Student: The target is a bacterial nucleotidyltransferase domain-containing protein, with this sequence: MPDHEDLFERADRAAEAAHALLRATRLRERWEERGAEVHLVGSLATGLLLNHLDIDLHLYTPTLDSTDGFAIAAELAPHRLEFRDLSDTPERCLEWHLWIRDATGREWQVDVIQMPPDSPYKGYFEHRAERIRAVLTPESRRAILAIKDAALPDAHVPGILIYMAVLRDGIRTPTDFRSWLRGHPLDGILEWCP

The starting design is an 85-residue minibinder: FRRRRRRRRTFELRVNDNGSLTFEYRDDDRIFRLKGEMNPPDFLDAVLRFFDELDDDDRDKAAKQIRPVLEKFFEKFLDDDKERR

Folding the sequences together gives this model.
């Protein structure tokens, strides 16, 4: 098992770097200036960011119009952009995935989910991040980070499945998580909340 | 009201600074993919021609909304191409 202090220190450094990138890009401000209500969610919002350098933003705009997102992407000039229009699906969103290098040359994946004000998910993911933060202990955080760390170089697993395995089902080790995962196939949006 | 069927329609644009460009459109009936190492103006024209060929209620709206924004996004690639000539 890695040193527990080492995992927490690594997670803290990753969070600091993520916030530095958000400040340098002014990503939240660029959206807010266009009338978006912007929320930090995902691993950064819960203190569980580690090896996968991801920043997750959910935002609400009056309409699902791609104009502002492409304008912001043009200003940021990411080295890779993926855009998905899911507005005519049950998800009712636009997805913006930007790959941006920070000042040290590390690559960040910035995921922005744009939703209408009447989204069935309005407030849900923000609240889930708050609930996860509220129930985390040093022990459960250590277990989650250890499971995330052991997934390298394996295929990426969505963090929310790890959080549910640990926080709902008491999973504590990477080996037990792999067994647990076989019984919990990924399918769309996971609506679990602690 | 009841006869309205929600269409499941998605499209995806992928742009890499190494010159790789992809576009994918998907609905219940079809998938259209455009992939290649083509210059951005030719890629954009191909995407917009595909939108013009769609038989859907919003095809002209989608083309009108997306064209000027994509042209602005690709301005770097387009301007670099002109400067080389």
């Amino acid at each position: 098992m890695p040193d527990h202090e080492d995992l927490f220190e690594r997670a803290d450094r990753a969070a600091e770097a993520a916030h530095a990138l958000l400040r340098a890009t002014r990503l939240r401000e660029r959206w807010e200036e266009r009338g978006a209500e912007v929320h930090l969610v995902g691993s950064l919002a819960t203190g569980l960011l580690l090896n996968h350098l991801d920043i997750d933003l959910h935002l609400y705009t009056p309409t699902l119009d791609s104009t502002d997102g492409f304008a912001i992407a043009a200003e940021l000039a990411p080295h890779r952009l993926e855009f998905r229009d899911l507005s005519d699906t049950p998800e009712r969103c636009l997805e913006w995935h930007l790959w941006i290098r920070d000042a040290t040359g590390r690559e960040w994946q910035v995921d922005v989910i744009q939703m209408p004000p009447d989204s069935p998910y309005k407030g849900y993911f923000e609240h889930r991040a708050e609930r996860i933060r509220a129930v985390l202990t040093p022990e459960s955080r250590r277990a989650i980070l250890a499971i995330k760390d052991a997934a390298l170089p394996d295929a990426h697993v969505p963090g929310i499945l790890i959080y549910m395995a640990v926080l709902r089902d008491g999973i504590r080790t990477p080996t037990d998580f792999r067994s647990w995962l076989r019984g919990h196939p990924l399918d769309g949006i996971l609506e679990w909340c602690p | 009201f009841r006869r309205r069927r929600r269409r499941r329609r998605t499209f995806e644009l992928r742009v890499n600074d190494n010159g790789s460009l992809t576009f994918e459109y998907r609905d219940d009936d079809r998938i259209f993919r455009l992939k290649g190492e083509m210059n951005p103006p030719d890629f954009l024209d191909a995407v917009l021609r595909f939108f013009d060929e769609l038989d859907d209620d919003d095809r002209d709206k989608a083309a009108k909304q997306i064209r000027p924004v994509l042209e602005k996004f690709f301005e770097k690639f387009l301007d670099d191409d002109k400067e080389r000539r």

Where do they meet?

Tutor: The binder's first strand pairs with the target strand running from His79 to Asp85, while its second helix covers a hydrophobic patch around target Phe70. All structures and binding effects here are model predictions, not experimental findings. Each mutant is built from the best design so far, the parent, and compared with it.

Student: What is the net effect on binding of changing the binder's leucine 13 to arginine?

Tutor: A large predicted loss. Leu13 rests against target Phe70 and forms a backbone hydrogen bond with target Phe83. With arginine, no reliable binding arrangement emerges, probably because a charge is costly to bury among aromatic rings.

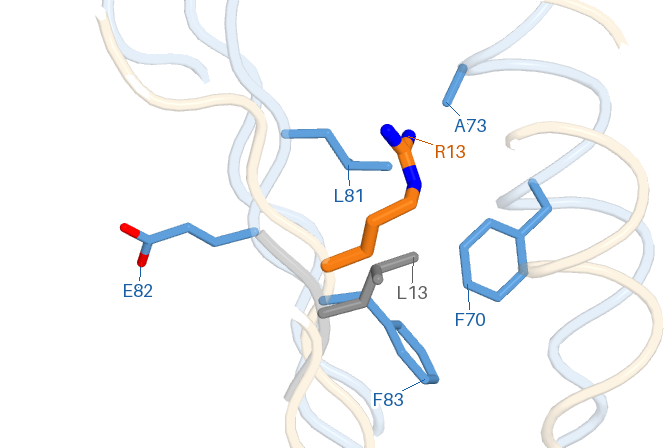
Leucine 13 (gray) to arginine (orange), laid onto the parent's pose near target Phe70, Leu81 and Phe83 (blue). The close-ups each come from a single predicted structure, whose polar contacts are dashed; the text goes by what most predictions agree on, which may be fewer bonds.

Student: Does lysine 76 to leucine push affinity up or down?

Tutor: Up, by prediction, so this becomes the parent. The lysine has no lasting contact, whereas leucine lies against target Phe70 and Ala74, plausibly extending the hydrophobic cover. Binder Phe77 also reaches target Ala73 and Ala74, though binder Asp17 lets go of target His79.

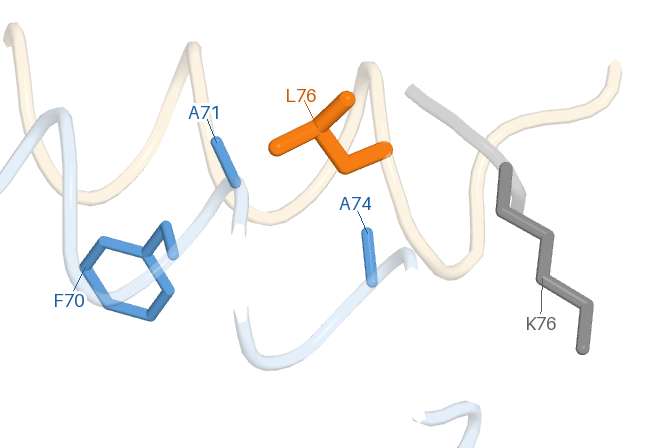
Lysine 76 to leucine by target Phe70, Ala71 and Ala74, with the old binder laid onto the new pose.

Student: Do arginine 4 to aspartate, glutamate 12 to valine and arginine 14 to asparagine together reduce binding?

Tutor: No, predicted binding holds, though in a different pose, and the parent stays. Binder positions 12 and 14 give up salt bridges to target Arg84 and Glu82. Val12 instead touches target Glu82, and Asn14 meets target Arg80, which may compensate. Position 4 stays uninvolved.

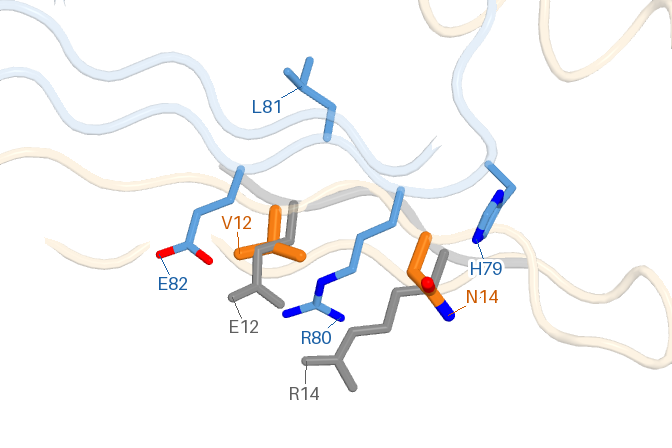
Glutamate 12 to valine and arginine 14 to asparagine near target Arg80 and Glu82, with the old binder laid onto the new pose.

Student: What is the net effect of arginine 2 to methionine, arginine 14 to glutamine and phenylalanine 73 to tryptophan?

Tutor: Essentially none is predicted, so they are not kept. Again the binder sits differently. The bulkier Trp73 leaves target Phe70 and Leu81 for Pro78, His79 and Arg80, while Gln14 trades the salt bridge with target Glu82 for contact with Arg80. Neither residue at position 2 engages the target.

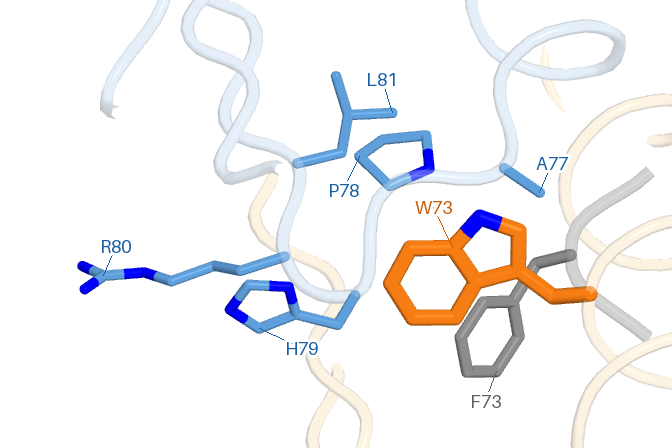
Phenylalanine 73 to tryptophan beside target Pro78, His79 and Arg80, with the old binder laid onto the new pose.

Student: I'd welcome your opinion on whether glutamate 12 to valine, glutamine 65 to arginine and aspartate 80 to lysine move affinity up or down.

Tutor: Up, in the model, and all three carry forward. Binder Gln65 only grazes target Ser87, but arginine hydrogen-bonds to it and forms a salt bridge with target Asp85. Val12, well suited to a strand, loses the glutamate's salt bridge but lies against target Glu82 and Arg84. Binder Lys80 just brushes target Ala77. No single change can be given the credit.

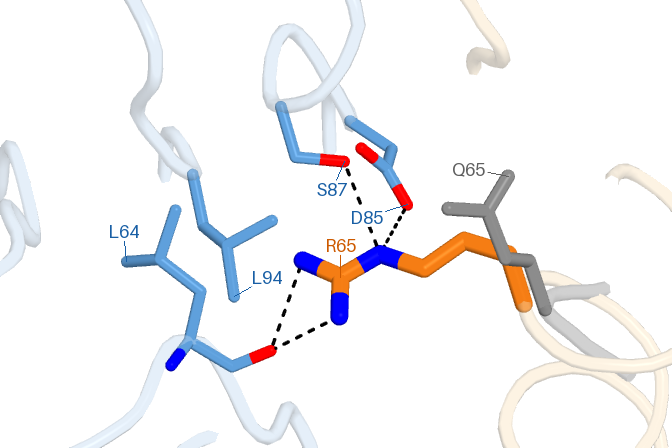
Glutamine 65 to arginine near target Asp85 and Ser87.

Student: Does arginine 65 to leucine reduce binding?

Tutor: No, computed binding holds, and the parent keeps its arginine. Leucine can form neither the salt bridge to target Asp85 nor the hydrogen bond to Ser87, and only skims both. Those links therefore seem dispensable, perhaps because water competes for them.

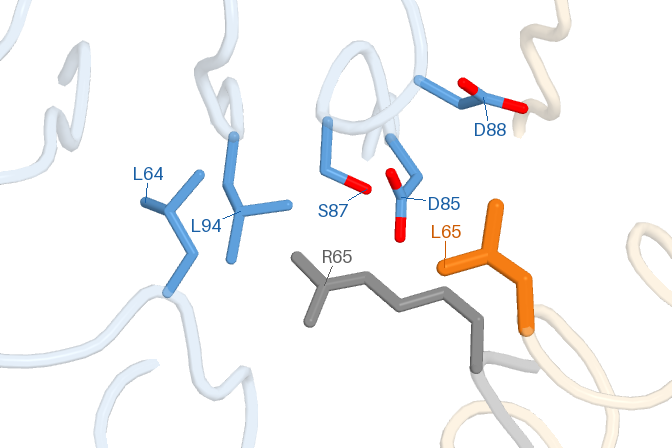
Arginine 65 to leucine near target Asp85 and Ser87.

Student: What does lysine 72 to phenylalanine do overall?

Tutor: It has no real predicted effect and is left behind. Unlike the lysine, the ring reaches target Phe70, Ala74 and Leu81. But binder Phe73 loses its contact with Phe70, so one ring may simply be replacing another.

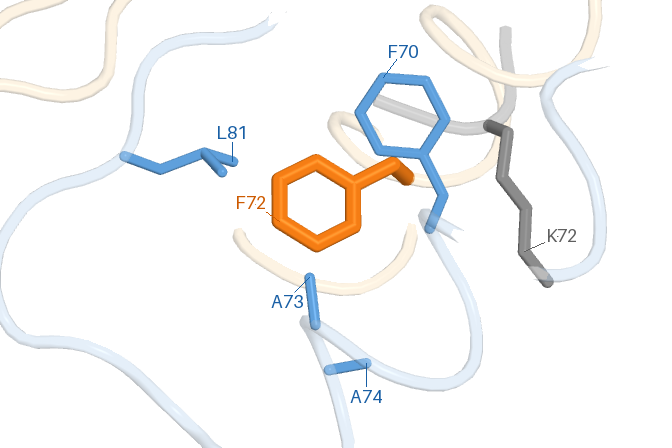
Lysine 72 to phenylalanine among target Phe70, Ala74 and Leu81.

Student: Do arginine 6 to proline and arginine 14 to asparagine push affinity up or down?

Tutor: Down, according to the prediction. Position 6 has no stable contact either way, while Asn14 exchanges the salt bridge to target Glu82 for contact with Arg80. The pose also slips: binder Arg9 moves its backbone bond from target Asp88 to Asp85, which binder Phe11 releases. Altered strand pairing may be the cost, but either change could cause it.

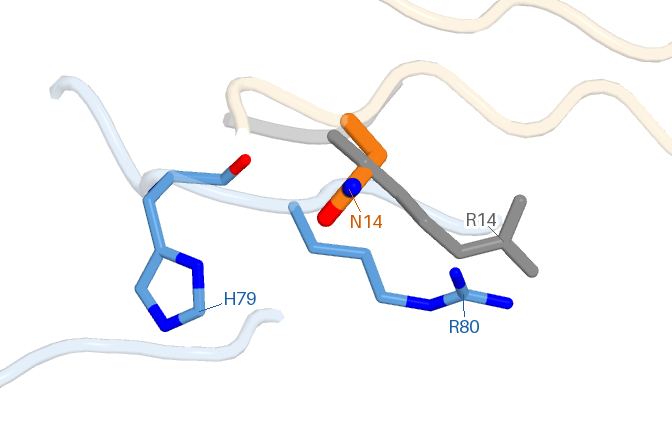
Arginine 14 to asparagine near target His79 and Arg80, with the old binder laid onto the new pose.

Student: Does arginine 7 to leucine weaken binding?

Tutor: No, modelled binding is about the same, and the parent stays. This loop arginine only brushes target Asp88, Thr89 and Pro90, and leucine brushes Asp88 alone, so there is apparently little to lose. Binder Arg65 also drops its salt bridge without evident cost.

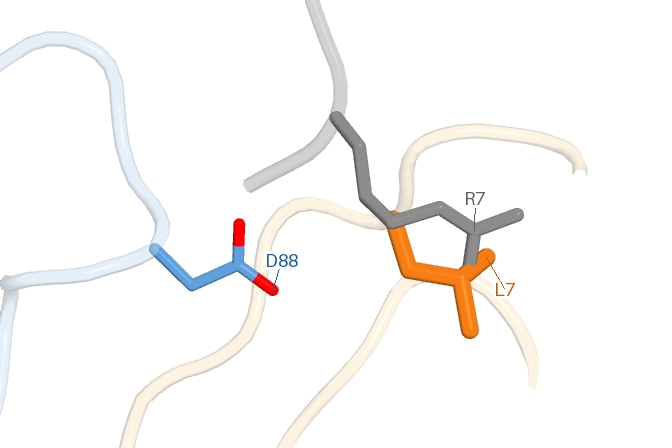
Arginine 7 to leucine beside target Asp88.

Student: What is the net effect of phenylalanine 77 to leucine?

Tutor: Little or none is predicted, so Phe77 remains. Its ring touches target Leu81, which the smaller leucine no longer reliably reaches. That contact seems peripheral.

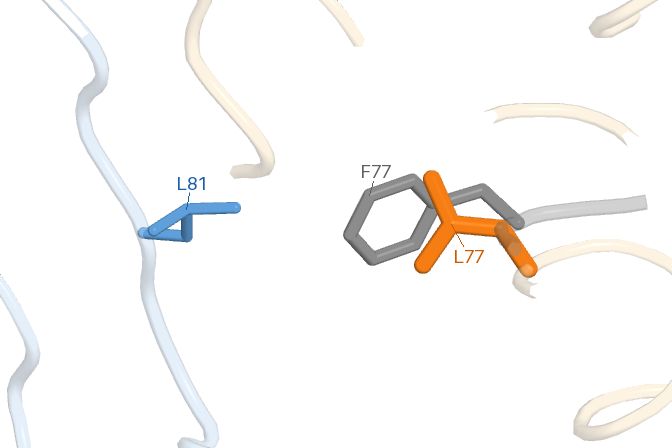
Phenylalanine 77 to leucine near target Leu81.

Student: Which way do isoleucine 66 to tyrosine and valine 69 to isoleucine move affinity?

Tutor: Up, by a large predicted margin, giving a new parent. Binder Ile66 has no persistent contact in the old parent, but tyrosine lies against target Phe83 and hydrogen-bonds to Asp85. Val69 touches target Phe70 and Phe83, while the longer isoleucine touches Thr67 and Phe70. Better filling of the space beside the target's aromatic rings is a likely reason, though the two contributions cannot be separated.

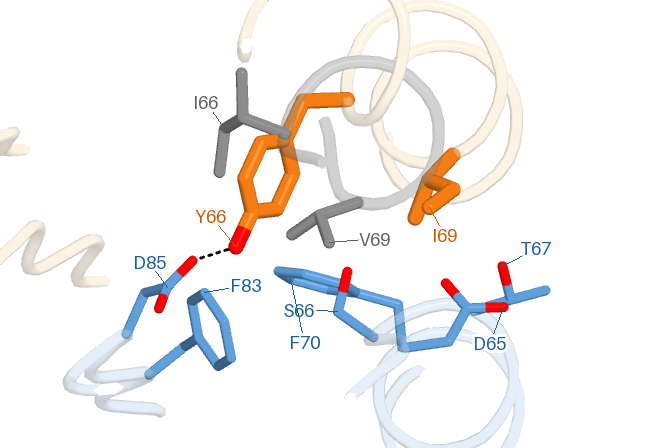
Isoleucine 66 to tyrosine and valine 69 to isoleucine near target Thr67, Phe70, Phe83 and Asp85, with the old binder laid onto the new pose.

Student: Do phenylalanine 11 to isoleucine and isoleucine 69 to methionine reduce binding?

Tutor: Yes, the model has them reducing it. Ile11 keeps the backbone bond to target Asp85 but loses the ring's contact with it. Met69 reaches target Ser66, Phe70 and Phe83, yet binder Tyr66 comes off Phe83 and binder Leu70 comes off Phe70. The hydrophobic surfaces may fit less well, even though binder Arg65 regains its polar links.

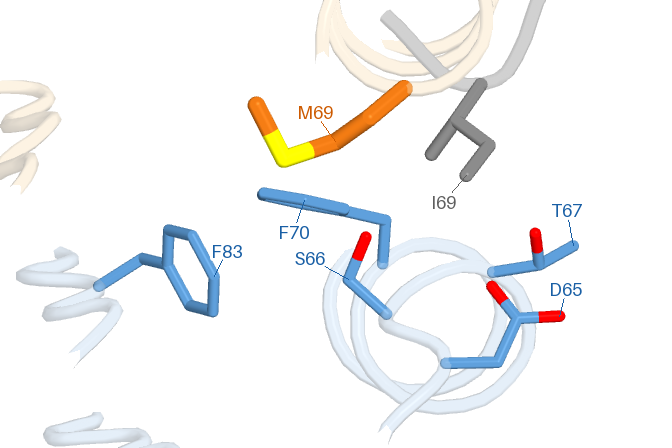
Isoleucine 69 to methionine near target Ser66, Phe70 and Phe83.

Student: What is the net result of valine 15 to proline?

Tutor: A large loss in predicted binding. Val15 touches target Leu81 and pairs with its backbone. Proline lacks an amide hydrogen and fits poorly within a paired strand, which probably explains why that bond disappears. It meets target His79 instead, the pose shifts, and binder Arg9 loses its hold on target Asp88.

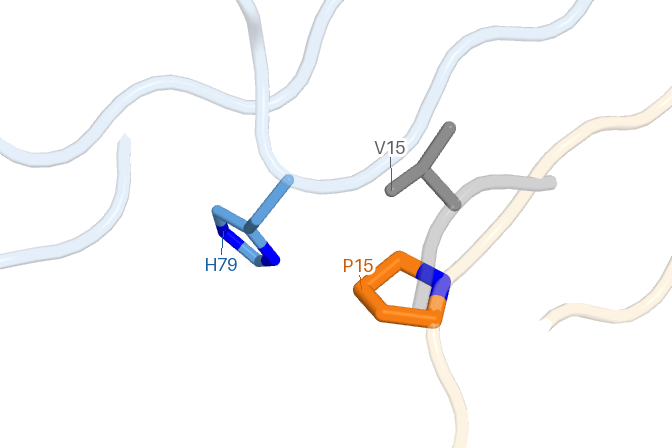
Valine 15 to proline beside target His79, with the old binder laid onto the new pose.

Student: Do threonine 10 to glutamine, arginine 14 to glutamine and the binder's arginine 84 to phenylalanine send affinity up or down?

Tutor: Down, as computed. Position 10 leaves target Leu86 for Glu82 and Arg84, hydrogen-bonding to the latter. Gln14 swaps the salt bridge with target Glu82 for a hydrogen bond to Arg80. Binder Phe84 touches target Ala77 but cannot make the arginine's bonds to the backbone of Ala77 and Pro78. Binder Arg9 again slides from target Asp88 to Asp85, suggesting that the new contacts do not make up for displaced pairing.

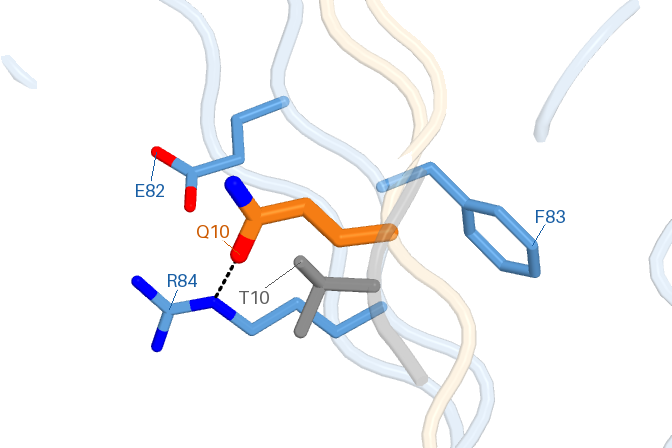
Threonine 10 to glutamine near target Glu82 and Arg84, with the old binder laid onto the new pose.

Student: Does phenylalanine 11 to methionine reduce binding?

Tutor: No, it increases predicted binding and joins the parent. Methionine keeps the backbone bond to target Asp85 without the ring's contact. Binder Lys61 and Arg65 gain salt bridges to target Asp88 and Asp85, while binder Tyr66 loses its Phe83 contact and Asp85 hydrogen bond, and Leu13 leaves target Phe70. A flexible side chain may let its neighbours settle, but these mixed contacts do not clearly explain the gain.

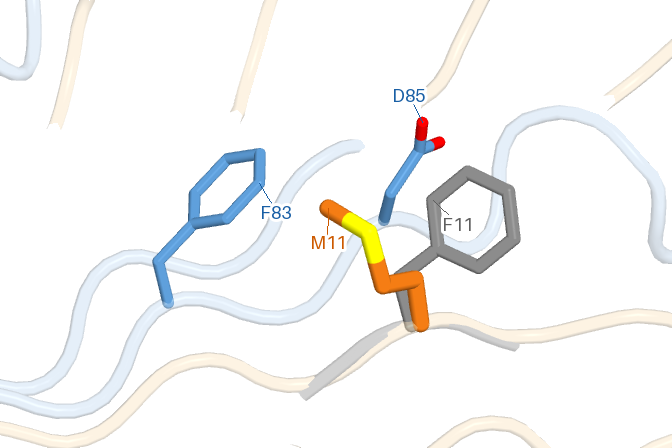
Phenylalanine 11 to methionine near target Phe83 and Asp85.

Student: What is the net effect of aspartate 17 to leucine, lysine 61 to arginine and phenylalanine 73 to tyrosine?

Tutor: A large predicted loss. Binder Asp17 lies against target Arg80, though near the like-charged Glu107; leucine instead touches target His79 and pairs with its backbone. Arg61 loses the lysine's salt bridge to target Asp88. Tyr73 still meets target Phe70, but brings a hydroxyl to a hydrophobic area. Any of these could contribute.

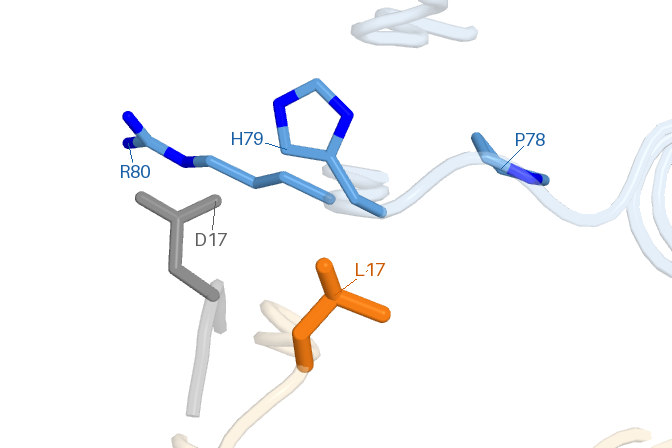
Aspartate 17 to leucine near target His79 and Arg80.

Student: Do arginine 8 to isoleucine, aspartate 17 to leucine and phenylalanine 73 to leucine raise or lower affinity?

Tutor: They lower it sharply in the prediction. Ile8 touches target Thr89 and Pro90 but forfeits the arginine's salt bridge to Glu91. Leu73 scarcely reaches target Phe70, Leu17 again moves to target His79, and binder Lys61 loses its salt bridge. Leu17 is a suspect in both this mutant and the previous one, but both also alter Phe73.

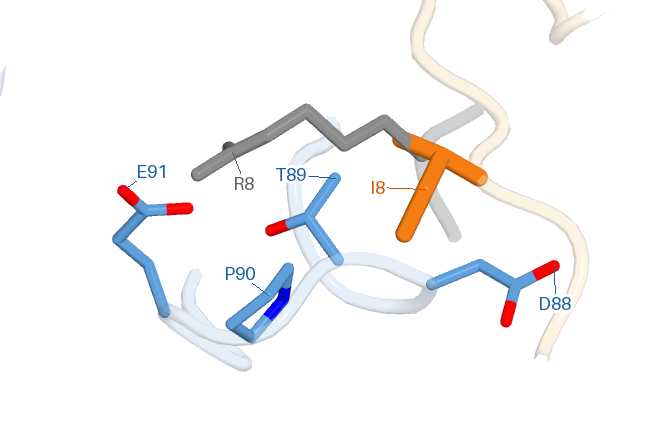
Arginine 8 to isoleucine near target Thr89, Pro90 and Glu91.

Student: Does arginine 14 to asparagine, on its own, reduce binding?

Tutor: Yes, predicted binding falls. Asparagine escapes the like charges of target Arg80 and Arg84 and hydrogen-bonds to Arg80, but loses the salt bridge to Glu82. Binder Lys61's bridge goes too. Arginine's charge thus seems useful in this parent, although earlier combinations that bind in different poses tolerate its removal.

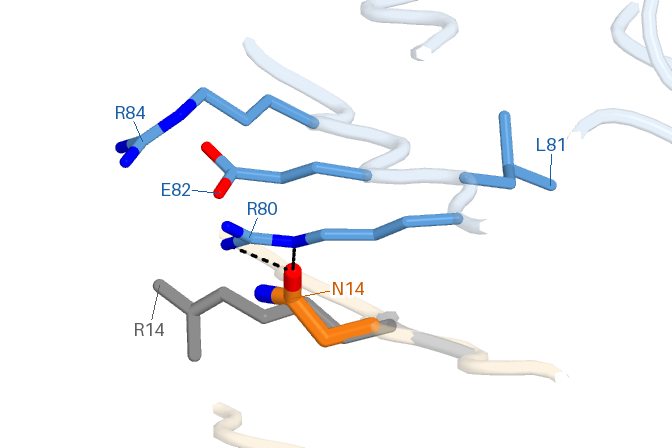
Arginine 14 to asparagine among target Arg80, Glu82 and Arg84.

Student: Which design comes out best, and what does this target want?

Tutor: The best is the parent carrying Met11, Val12, Arg65, Tyr66, Ile69, Leu76 and Lys80, predicted to bind far better than the starting design: FRRRRRRRRTMVLRVNDNGSLTFEYRDDDRIFRLKGEMNPPDFLDAVLRFFDELDDDDRDKAAKRYRPILEKFFELFLDKDKERR

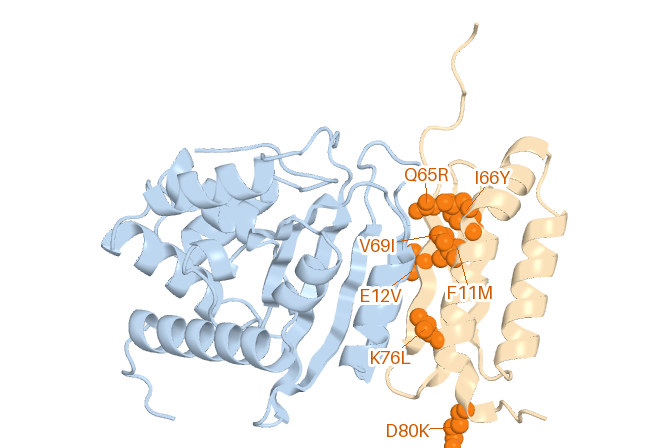
The final complex, with the target pale blue, the binder pale orange and side chains that differ from the start as orange spheres.

Tutor: The predictions favor an unbroken strand, with binder Met11, Leu13 and Val15 pairing with the backbone of target Asp85, Phe83 and Leu81, and binder Arg9 continuing to Asp88. They favor flexible methionine over phenylalanine at 11, a hydrophobic residue at 13, and arginine at 14 facing target Glu82.

On the helix, they favor Tyr66 together with Ile69, plus Leu76 and the retained Phe73, covering the area around target Phe70 and Phe83. Binder Arg8, Asp17 and Lys61 sit by opposite charges and are sensible to keep, though none is changed alone. Positions 7, 65, 72 and 77 tolerate the substitutions tried. Above all, the predictions argue against a charge at 13, proline at 15, and changes that slide the strand pairing along the target.